# Recognition of the putative HNH nuclease YajD by a minibinder

The target is the putative HNH nuclease YajD, or possibly one domain of it.

Target sequence: MTLKKTCPMCGKVIDYNQKYCEECEKKYEQEKTEKNRYYDKYYRDKEGIEFYNSKEWNRVKKMVKTRDHGLCRLCLMNDKINFVDVVHHIVERKENKELALDPDNCICLCNSCHNYVHAKYKKSKREMQEILRKAMG

Starting binder sequence: MSELPDYLTEALREIFSRVPDPRFVDEASERFFEENPGLPPEDRRILRLLARQIAREQDRQRRRRRRRRR

A model of the two together, with the target as the first chain:
């Protein structure tokens, strides 16, 4: 039996252990890079750019992705399997930089959940942060 | 490349190697867990959910192929 699923971006039949088909993965990474360059150029200060490019941050991202099995923890909490898109800071860097490299302040999310969490932070940040801590296990 | 840890990938392949029909994926999963009692509860939960999701997707694709042939 060949384990297959459909690509979330285009619907092409792919291996279950891929997030997107090869073409959509390339497109996703290209769009992500372009968005990061735009954001860095107009909105992020020099310290923020250095942080997200740092070896220390990349090490924490790998550790958190391993801890979370490469899965969105919020989806998993709701009995769904989706692969990680973003490692999210539960307490934002702008609020407390001392927690920025703490793996217990970091959680894997898919893009849909990440967007949902940001919207909830605007209305009920503390409540949403508590939910995220529960999703970590 | 691979999004899942290798050991979960191998477990999933073994579960499906014993199931000719996706409708029996839960039975195959539970048998696999009985044969591998050291598997942590969270890993078992992930495997159950993922196996069901894959089985559902395969059934969906089988239904689409039937519609296209009509």
């Amino acid at each position: 039996m060949t384990l297959k699923k459909t690509c979330p971006m285009c619907g092409k039949v792919i291996d279950y252990n891929q997030k997107y088909c090869e073409e959509c993965e390339k497109k996703y990474e290209q769009e992500k890079t372009e968005k990061n360059r735009y954001y860095d150029k107009y909105y992020r200060d020099k310290e923020g750019i250095e942080f997200y490019n740092s070896k220390e941050w990349n090490r924490v991202k790998k550790m958190v992705k391993t801890r979370d099995h490469g899965l969105c923890r919020l989806c998993l909490m709701n009995d769904k399997i989706n692969f990680v898109d973003v490692v999210h800071h539960i307490v934002e860097r702008k609020e407390n930089k001392e927690l920025a490299l703490d793996p217990d302040n970091c959680i894997c999310l898919c893009n849909s959940c990440h967007n949902y969490v940001h919207a909830k932070y605007k209305k009920s940040k503390r409540e949403m942060q508590e939910i995220l801590r529960k999703a970590m296990g | 490349m691979s999004e899942l840890p290798d050991y979960l990938t191998e477990a999933l392949r073994e579960i499906f190697s014993r199931v000719p029909d996706p409708r029996f994926v839960d039975e195959a999963s539970e048998r696999f867990f009985e044969e591998n009692p050291g598997l942590p509860p969270e890993d078992r939960r992930i495997l159950r959910l993922l196996a069901r999701q894959i089985a559902r997707e395969q059934d969906r694709q089988r239904r689409r192929r039937r519609r296209r042939r009509r």

All structures and binding outcomes here are computed predictions, with no measured affinities behind them.

## The binder's N-terminal region and target N17

Step 1 is T9->L in the binder's first helix. The variant's predicted affinity is about the same as that of the running best, here the starting design. Threonine hydrogen-bonds to target N17, whereas leucine only rests against it, and binder L12 loses touch with target Y16. Nonpolar contact may make up for the missing bond. T9 is retained.

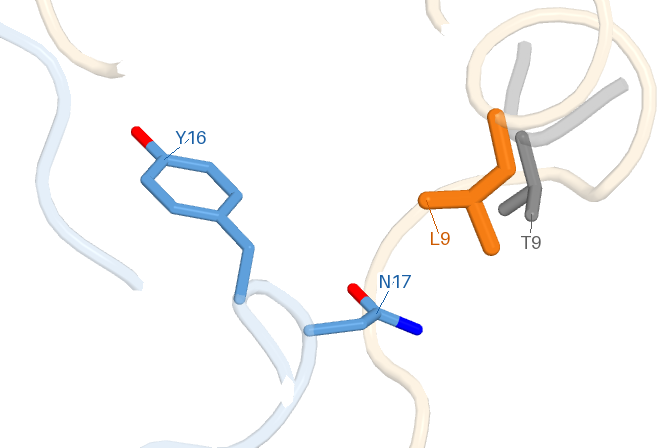
T9->L beside target Y16 and N17, with the old side chain gray, the new one orange and target residues blue. Only one of the repeated predictions is pictured each time, with dashes for its possible hydrogen bonds; the text counts only contacts that most of the models share.

Step 2 is E3->R + R13->V. Predicted binding is weaker than for the running best. In the binder's opening loop, E3 forms backbone hydrogen bonds with target N17 and lies against target K19 and F83. Arginine keeps F83 and bonds to the backbone of target V84, but the binder moves, and its S2 and L4 also release N17. Position 13 has no lasting contact before or after. Arginine may be unwelcome near the positive K19, though neither replacement can be blamed alone. Both are dropped.

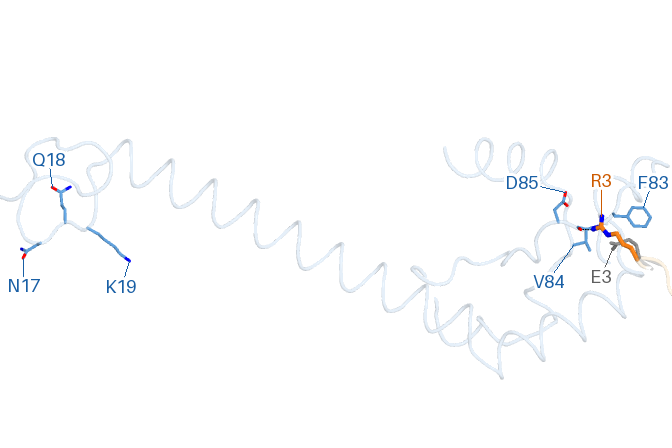
E3->R with target N17, Q18, K19, F83, V84 and D85.

## The two ends of the binder's third helix

In step 3, R45->L is predicted to loosen the binder's hold relative to the running best. Arginine lies along target L76, hydrogen-bonds to its backbone and forms a salt bridge with target D79. The shorter, uncharged leucine only grazes these residues, and the binder slips. The site seems to need arginine's reach and polar tip, so R45 stays.

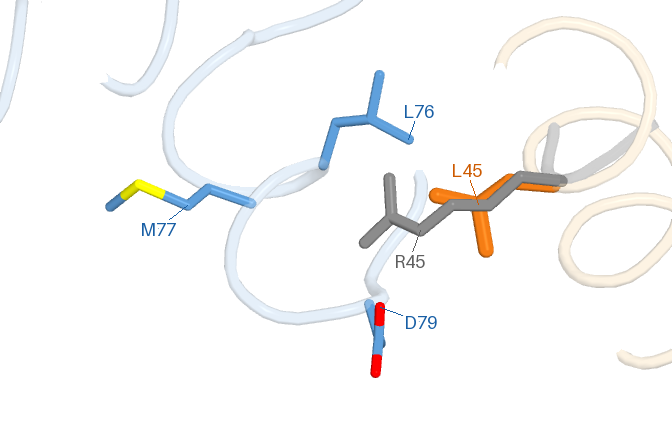
R45->L with target L76, M77 and D79.

Step 4, E42->K + R45->P, behaves in the model as a severely compromised binder. No reliable placement emerges, so only the old contacts offer clues. E42 touches target H69 and pairs with target R73, which lysine would likely repel. Proline cannot supply the bonds of R45 and may distort the helix. The pair is discarded.

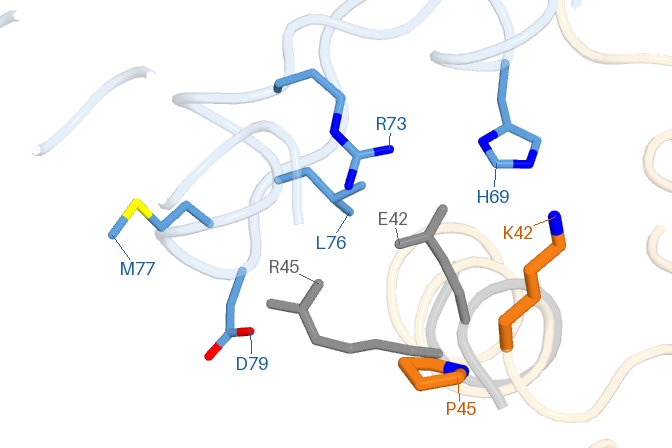
E42->K + R45->P laid onto the earlier design's pose, with target H69, R73, L76, M77 and D79.

In step 5, incorporating Y7->L + Q61->M is expected to leave affinity essentially unaltered. Y7, in the first helix, only brushes target H69, and leucine finds no regular partner. Far along the third helix, Q61 touches target V13, while methionine also spreads over target K4, K5 and T6. Broader contact brings no net predicted gain in this pairing, and the running best stands.

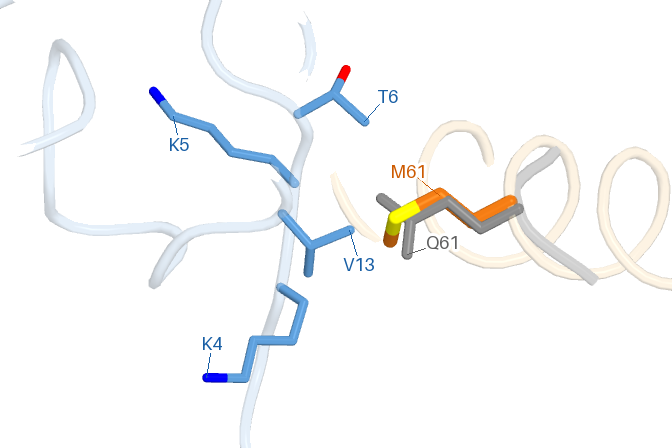
Q61->M with target K4, K5, T6 and V13.

## Around target M1, L3 and Y16

Step 6 is F16->V + D43->H. The variant's computed affinity is higher than that of the running best. F16, in the first helix, contacts target M1 and L3, while valine keeps only M1. D43, in the third helix, hydrogen-bonds to target H69, which histidine merely skims. Any benefit seems indirect: binder Y7 and L8 now engage H69 and binder R13 meets target L3, although binder E3 loses a bond to target N17. This step cannot divide the credit, and both replacements enter the new running best.

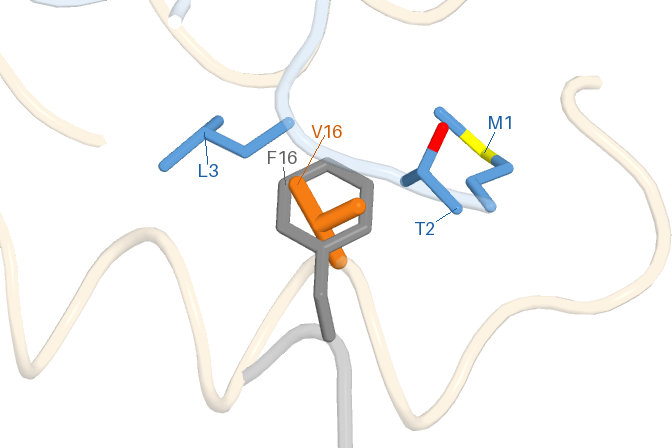
F16->V with target M1, T2 and L3.

Step 7 is L50->A, in the third helix. Predicted binding is stronger than for the running best. Leucine touches target Y16 and I81, alanine only Y16. Meanwhile binder T9 gains a hydrogen bond to target N17 and binder E57 to target T6, while binder Y7 lets go of target H69 and binder I54 of target M1. A smaller side chain plausibly lets the surrounding surfaces settle together. A50 is carried forward in the new running best.

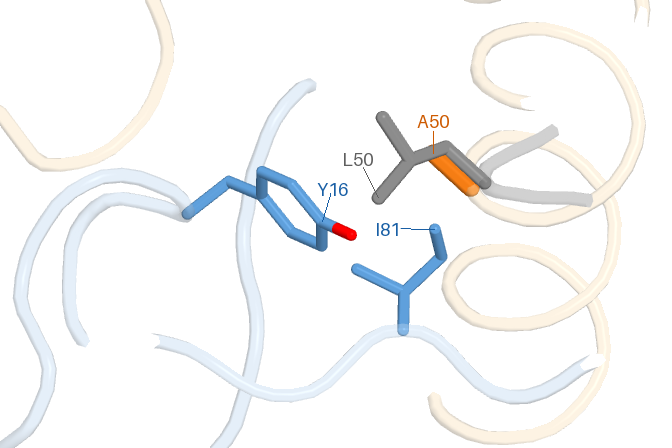
L50->A with target Y16 and I81.

In step 8, R13->E leaves the modelled hold looser than that of the running best. Either side chain lies against target L3, but with glutamate, binder V16 and V19 lose their backbone hydrogen bonds to target M1. The charge reversal may disturb how the first helix receives the target's N-terminus, though the contacts do not show how. R13 remains.

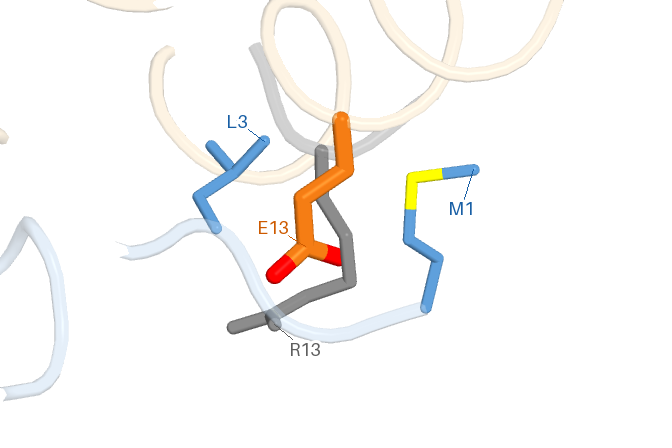
R13->E with target M1 and L3.

Step 9, E42->P + A55->G, comes out of the prediction as a weaker binder. Proline gives up the hydrogen bond of E42 to target H69 and its salt bridge with target R73. Glycine lacks the methyl group that A55 sets against target M1, and binder Q58 loses its bond to the backbone of target T2. Both replacements remove contacts and could destabilize the third helix, so either may be responsible. Neither is kept.

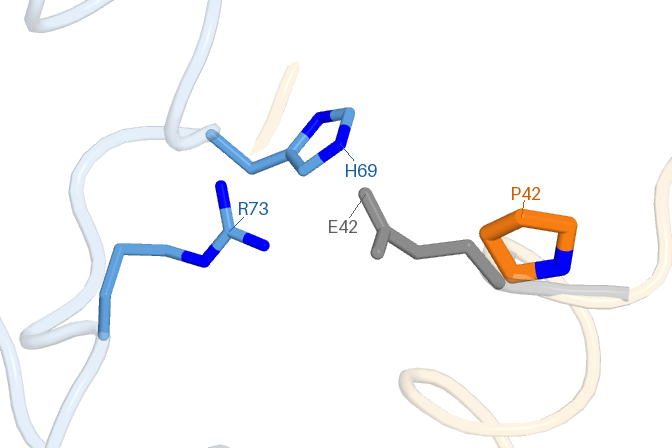
E42->P with target H69 and R73.

Step 10 applies T9->L to the current running best, and incorporating it is predicted to make little difference to affinity. Leucine trades the hydrogen bond to target N17 for contact with N17 and target L3. Target M1 gains binder I54 as a neighbor but loses binder V25. Position 9 appears to accept either chemistry, and threonine stays.

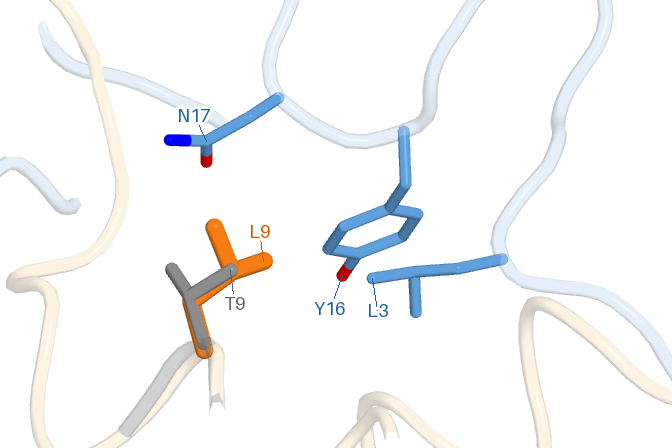
T9->L with target L3, Y16 and N17.

Step 11 is V16->F + I54->L. The variant's predicted affinity falls below that of the running best. At position 54 in the third helix, leucine keeps isoleucine's contact with target Y16 and adds target L3. Phenylalanine also touches L3, but loses valine's backbone bond and side-chain contact with target M1. Binder V19 releases M1 too, and binder L4 its bond to target N17. The ring may crowd M1 out, but the paired change leaves this open. Both are set aside.

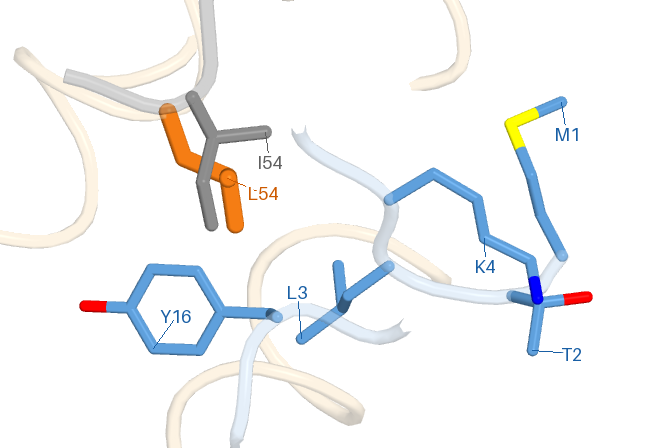
I54->L with target M1, T2, L3, K4 and Y16.

## The binder's loops and the target stretch from H69 to F83

Step 12 is P5->T + V19->Y. Computed binding is far weaker than for the running best. P5, in the opening loop, sits against target H69, which threonine scarcely reaches. V19, in the loop after the first helix, holds target M1 through backbone and side chain, whereas tyrosine has no persistent contact. The binder is displaced, and its L4 and T9 lose their bonds to target N17. Lost loop rigidity, added bulk or both could be the cause. The pair is rejected.

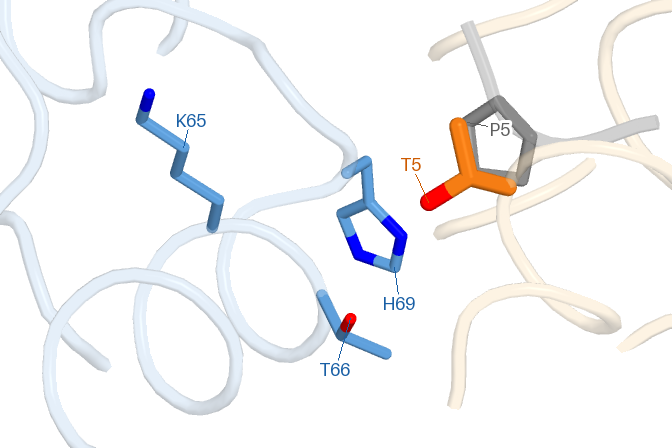
P5->T with target K65, T66 and H69.

In step 13, S2->G is predicted to slacken the hold compared with the running best. Serine only grazes target N17, and glycine only grazes target F83. Yet the binder repositions, its L4 and T9 lose N17, and its L12 leaves target L3. Such faint contacts explain little, but glycine's flexibility may unsettle the opening loop. S2 is retained.

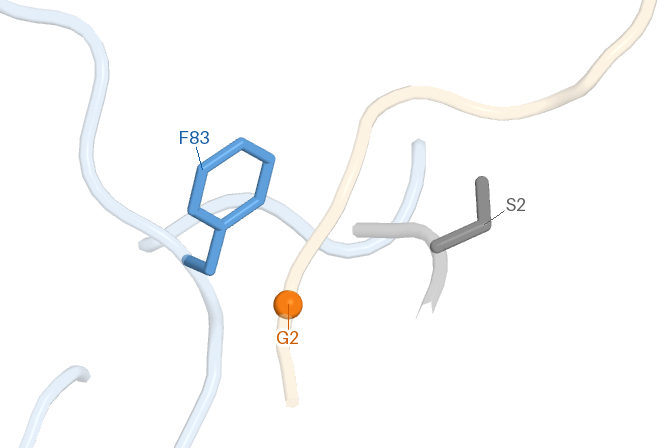
S2->G near target F83, with the old binder laid onto the new pose.

Step 14, L49->R, is modelled as a greatly compromised binder. From the third helix, leucine rests on target D79 and I81, and with arginine no trustworthy arrangement is found. Although the acidic D79 might seem to invite a positive partner, the site probably needs compact nonpolar contact with I81, and D79 already pairs with binder R45. L49 stays.

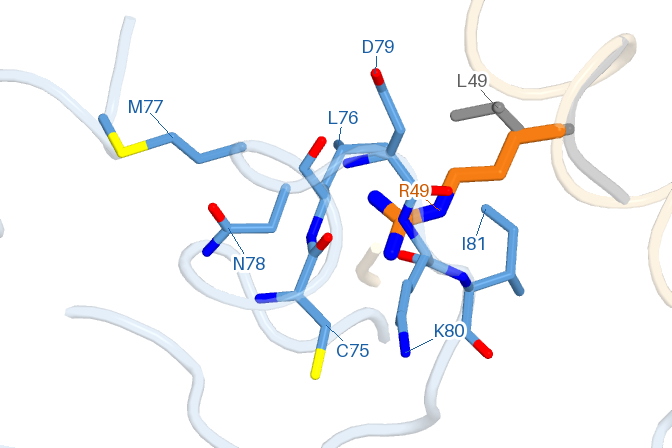
L49->R laid onto the earlier design's pose, with target residues C75 through I81.

In step 15, incorporating L4->R is expected to reduce affinity sharply. Leucine lies against target L71 and F83 while its backbone bonds to target N17. Arginine maintains none of this, the binder moves, and its V16 and V19 lose their backbone bonds to target M1. L4 seems to be a hydrophobic anchor for which a charged side chain is a poor substitute, and it is kept.

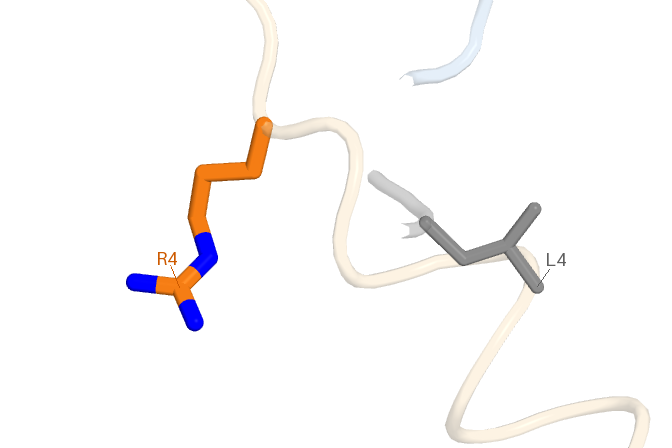
L4->R with the old binder laid onto the new pose and no target residue close enough to be drawn.

## The third helix's polar contacts and the target's N-terminus

Step 16 is V25->Y + Q53->N. The variant's predicted affinity is far below that of the running best. V25, in the second helix, touches target M1, a contact tyrosine does not sustain. Q53 hydrogen-bonds to target Y16 and the backbone of target I81, while the shorter asparagine only brushes I81. The binder docks in a different way altogether. Excess bulk at 25 and insufficient reach at 53 are both plausible causes, and neither replacement is adopted.

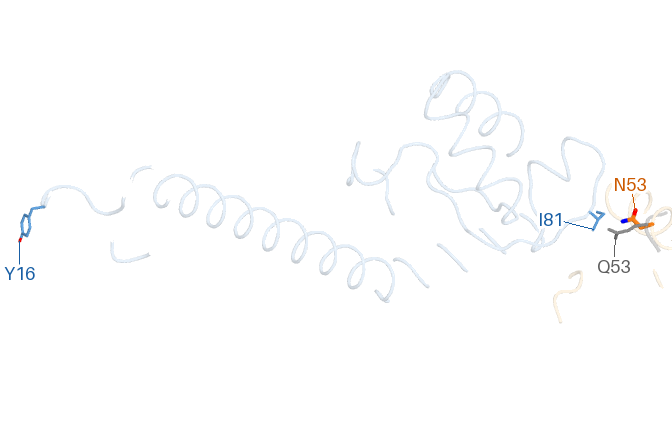
Q53->N with target Y16 and I81.

Step 17 is P5->Q + E42->Y. Modelled binding is much weaker than for the running best, and the binder cannot be placed with confidence. Both original residues meet target H69, and E42 also pairs with target R73. Glutamine lacks proline's rigidity and tyrosine lacks glutamate's charge, so the pair may undermine this region from both sides. It is discarded.

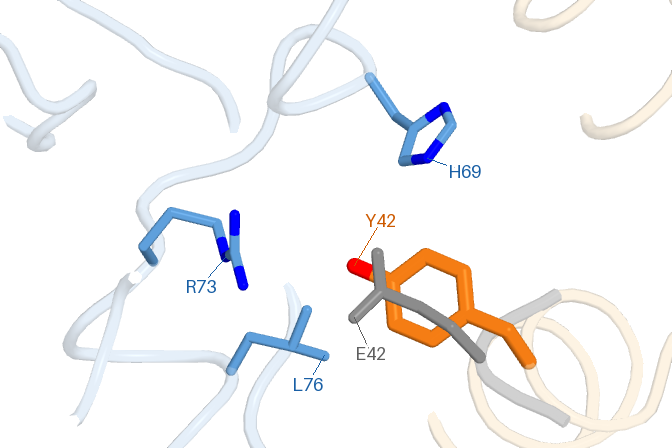
E42->Y with target H69, R73 and L76.

In step 18, V16->F alone leaves the predicted hold looser than that of the running best. Valine touches target M1 and L3 and shares a backbone bond with M1, whereas phenylalanine keeps no regular contact. Binder V19 also loses M1, and binder L12 loses L3. This isolates a preference for valine in the current background, probably because it leaves room for the target's N-terminus. V16 stays.

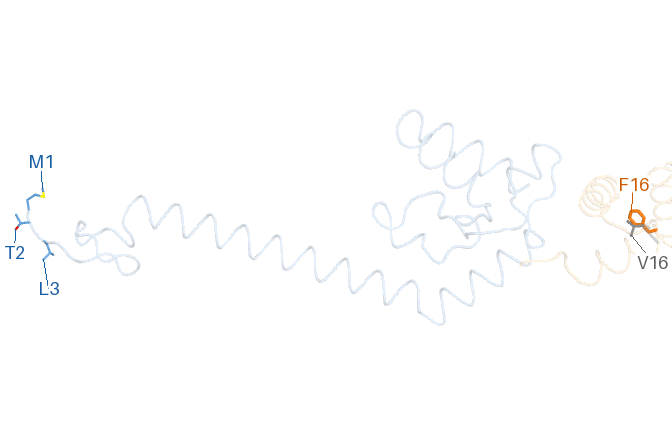
V16->F with target M1, T2 and L3.

## The assembled interface

The best design overall carries F16->V + D43->H + L50->A. It is predicted to bind far better than the starting design, with a confidently modelled interface.

Final binder sequence: MSELPDYLTEALREIVSRVPDPRFVDEASERFFEENPGLPPEHRRILRLAARQIAREQDRQRRRRRRRRR

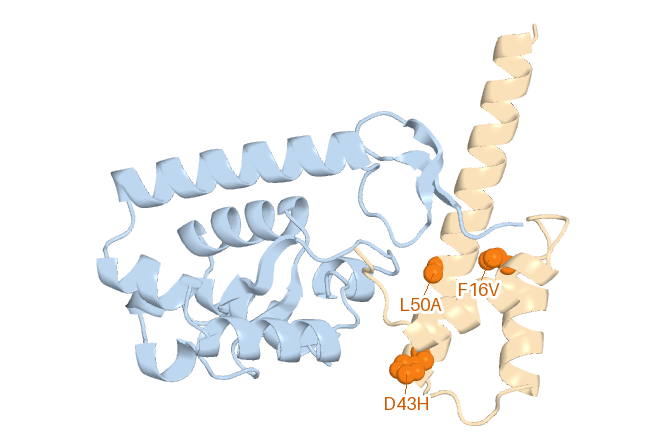
The whole final complex, with the target pale blue, the binder pale orange and side chains that differ from the start as orange spheres.

The predictions favor a binder that cradles target M1 and L3 with modest nonpolar side chains, including V16, V19, V25 and A55, and bonds to the M1 backbone from positions 16 and 19. They prefer valine to phenylalanine at 16, arginine to glutamate at 13, and alanine to leucine at 50, opposite target Y16. Hydrophobic anchors belong at binder position 4, against target L71 and F83, and at 49, against target I81, with binder I46 covering target H69, L71 and L76.

Among polar contacts, the predictions favor a long, positive side chain at 45 for target D79 and the L76 backbone. Binder E42 facing target H69 and R73, Q53 bridging target Y16 and I81, and P5 against H69 also look worth keeping, although these were changed only in pairs, as were V19, V25 and A55. The contribution of binder H43 is unresolved, and position 9 tolerates threonine or leucine.

The models argue against arginine at the hydrophobic anchors, glycine at position 2, aromatic bulk around target M1 and, more tentatively, proline or glycine in the third helix.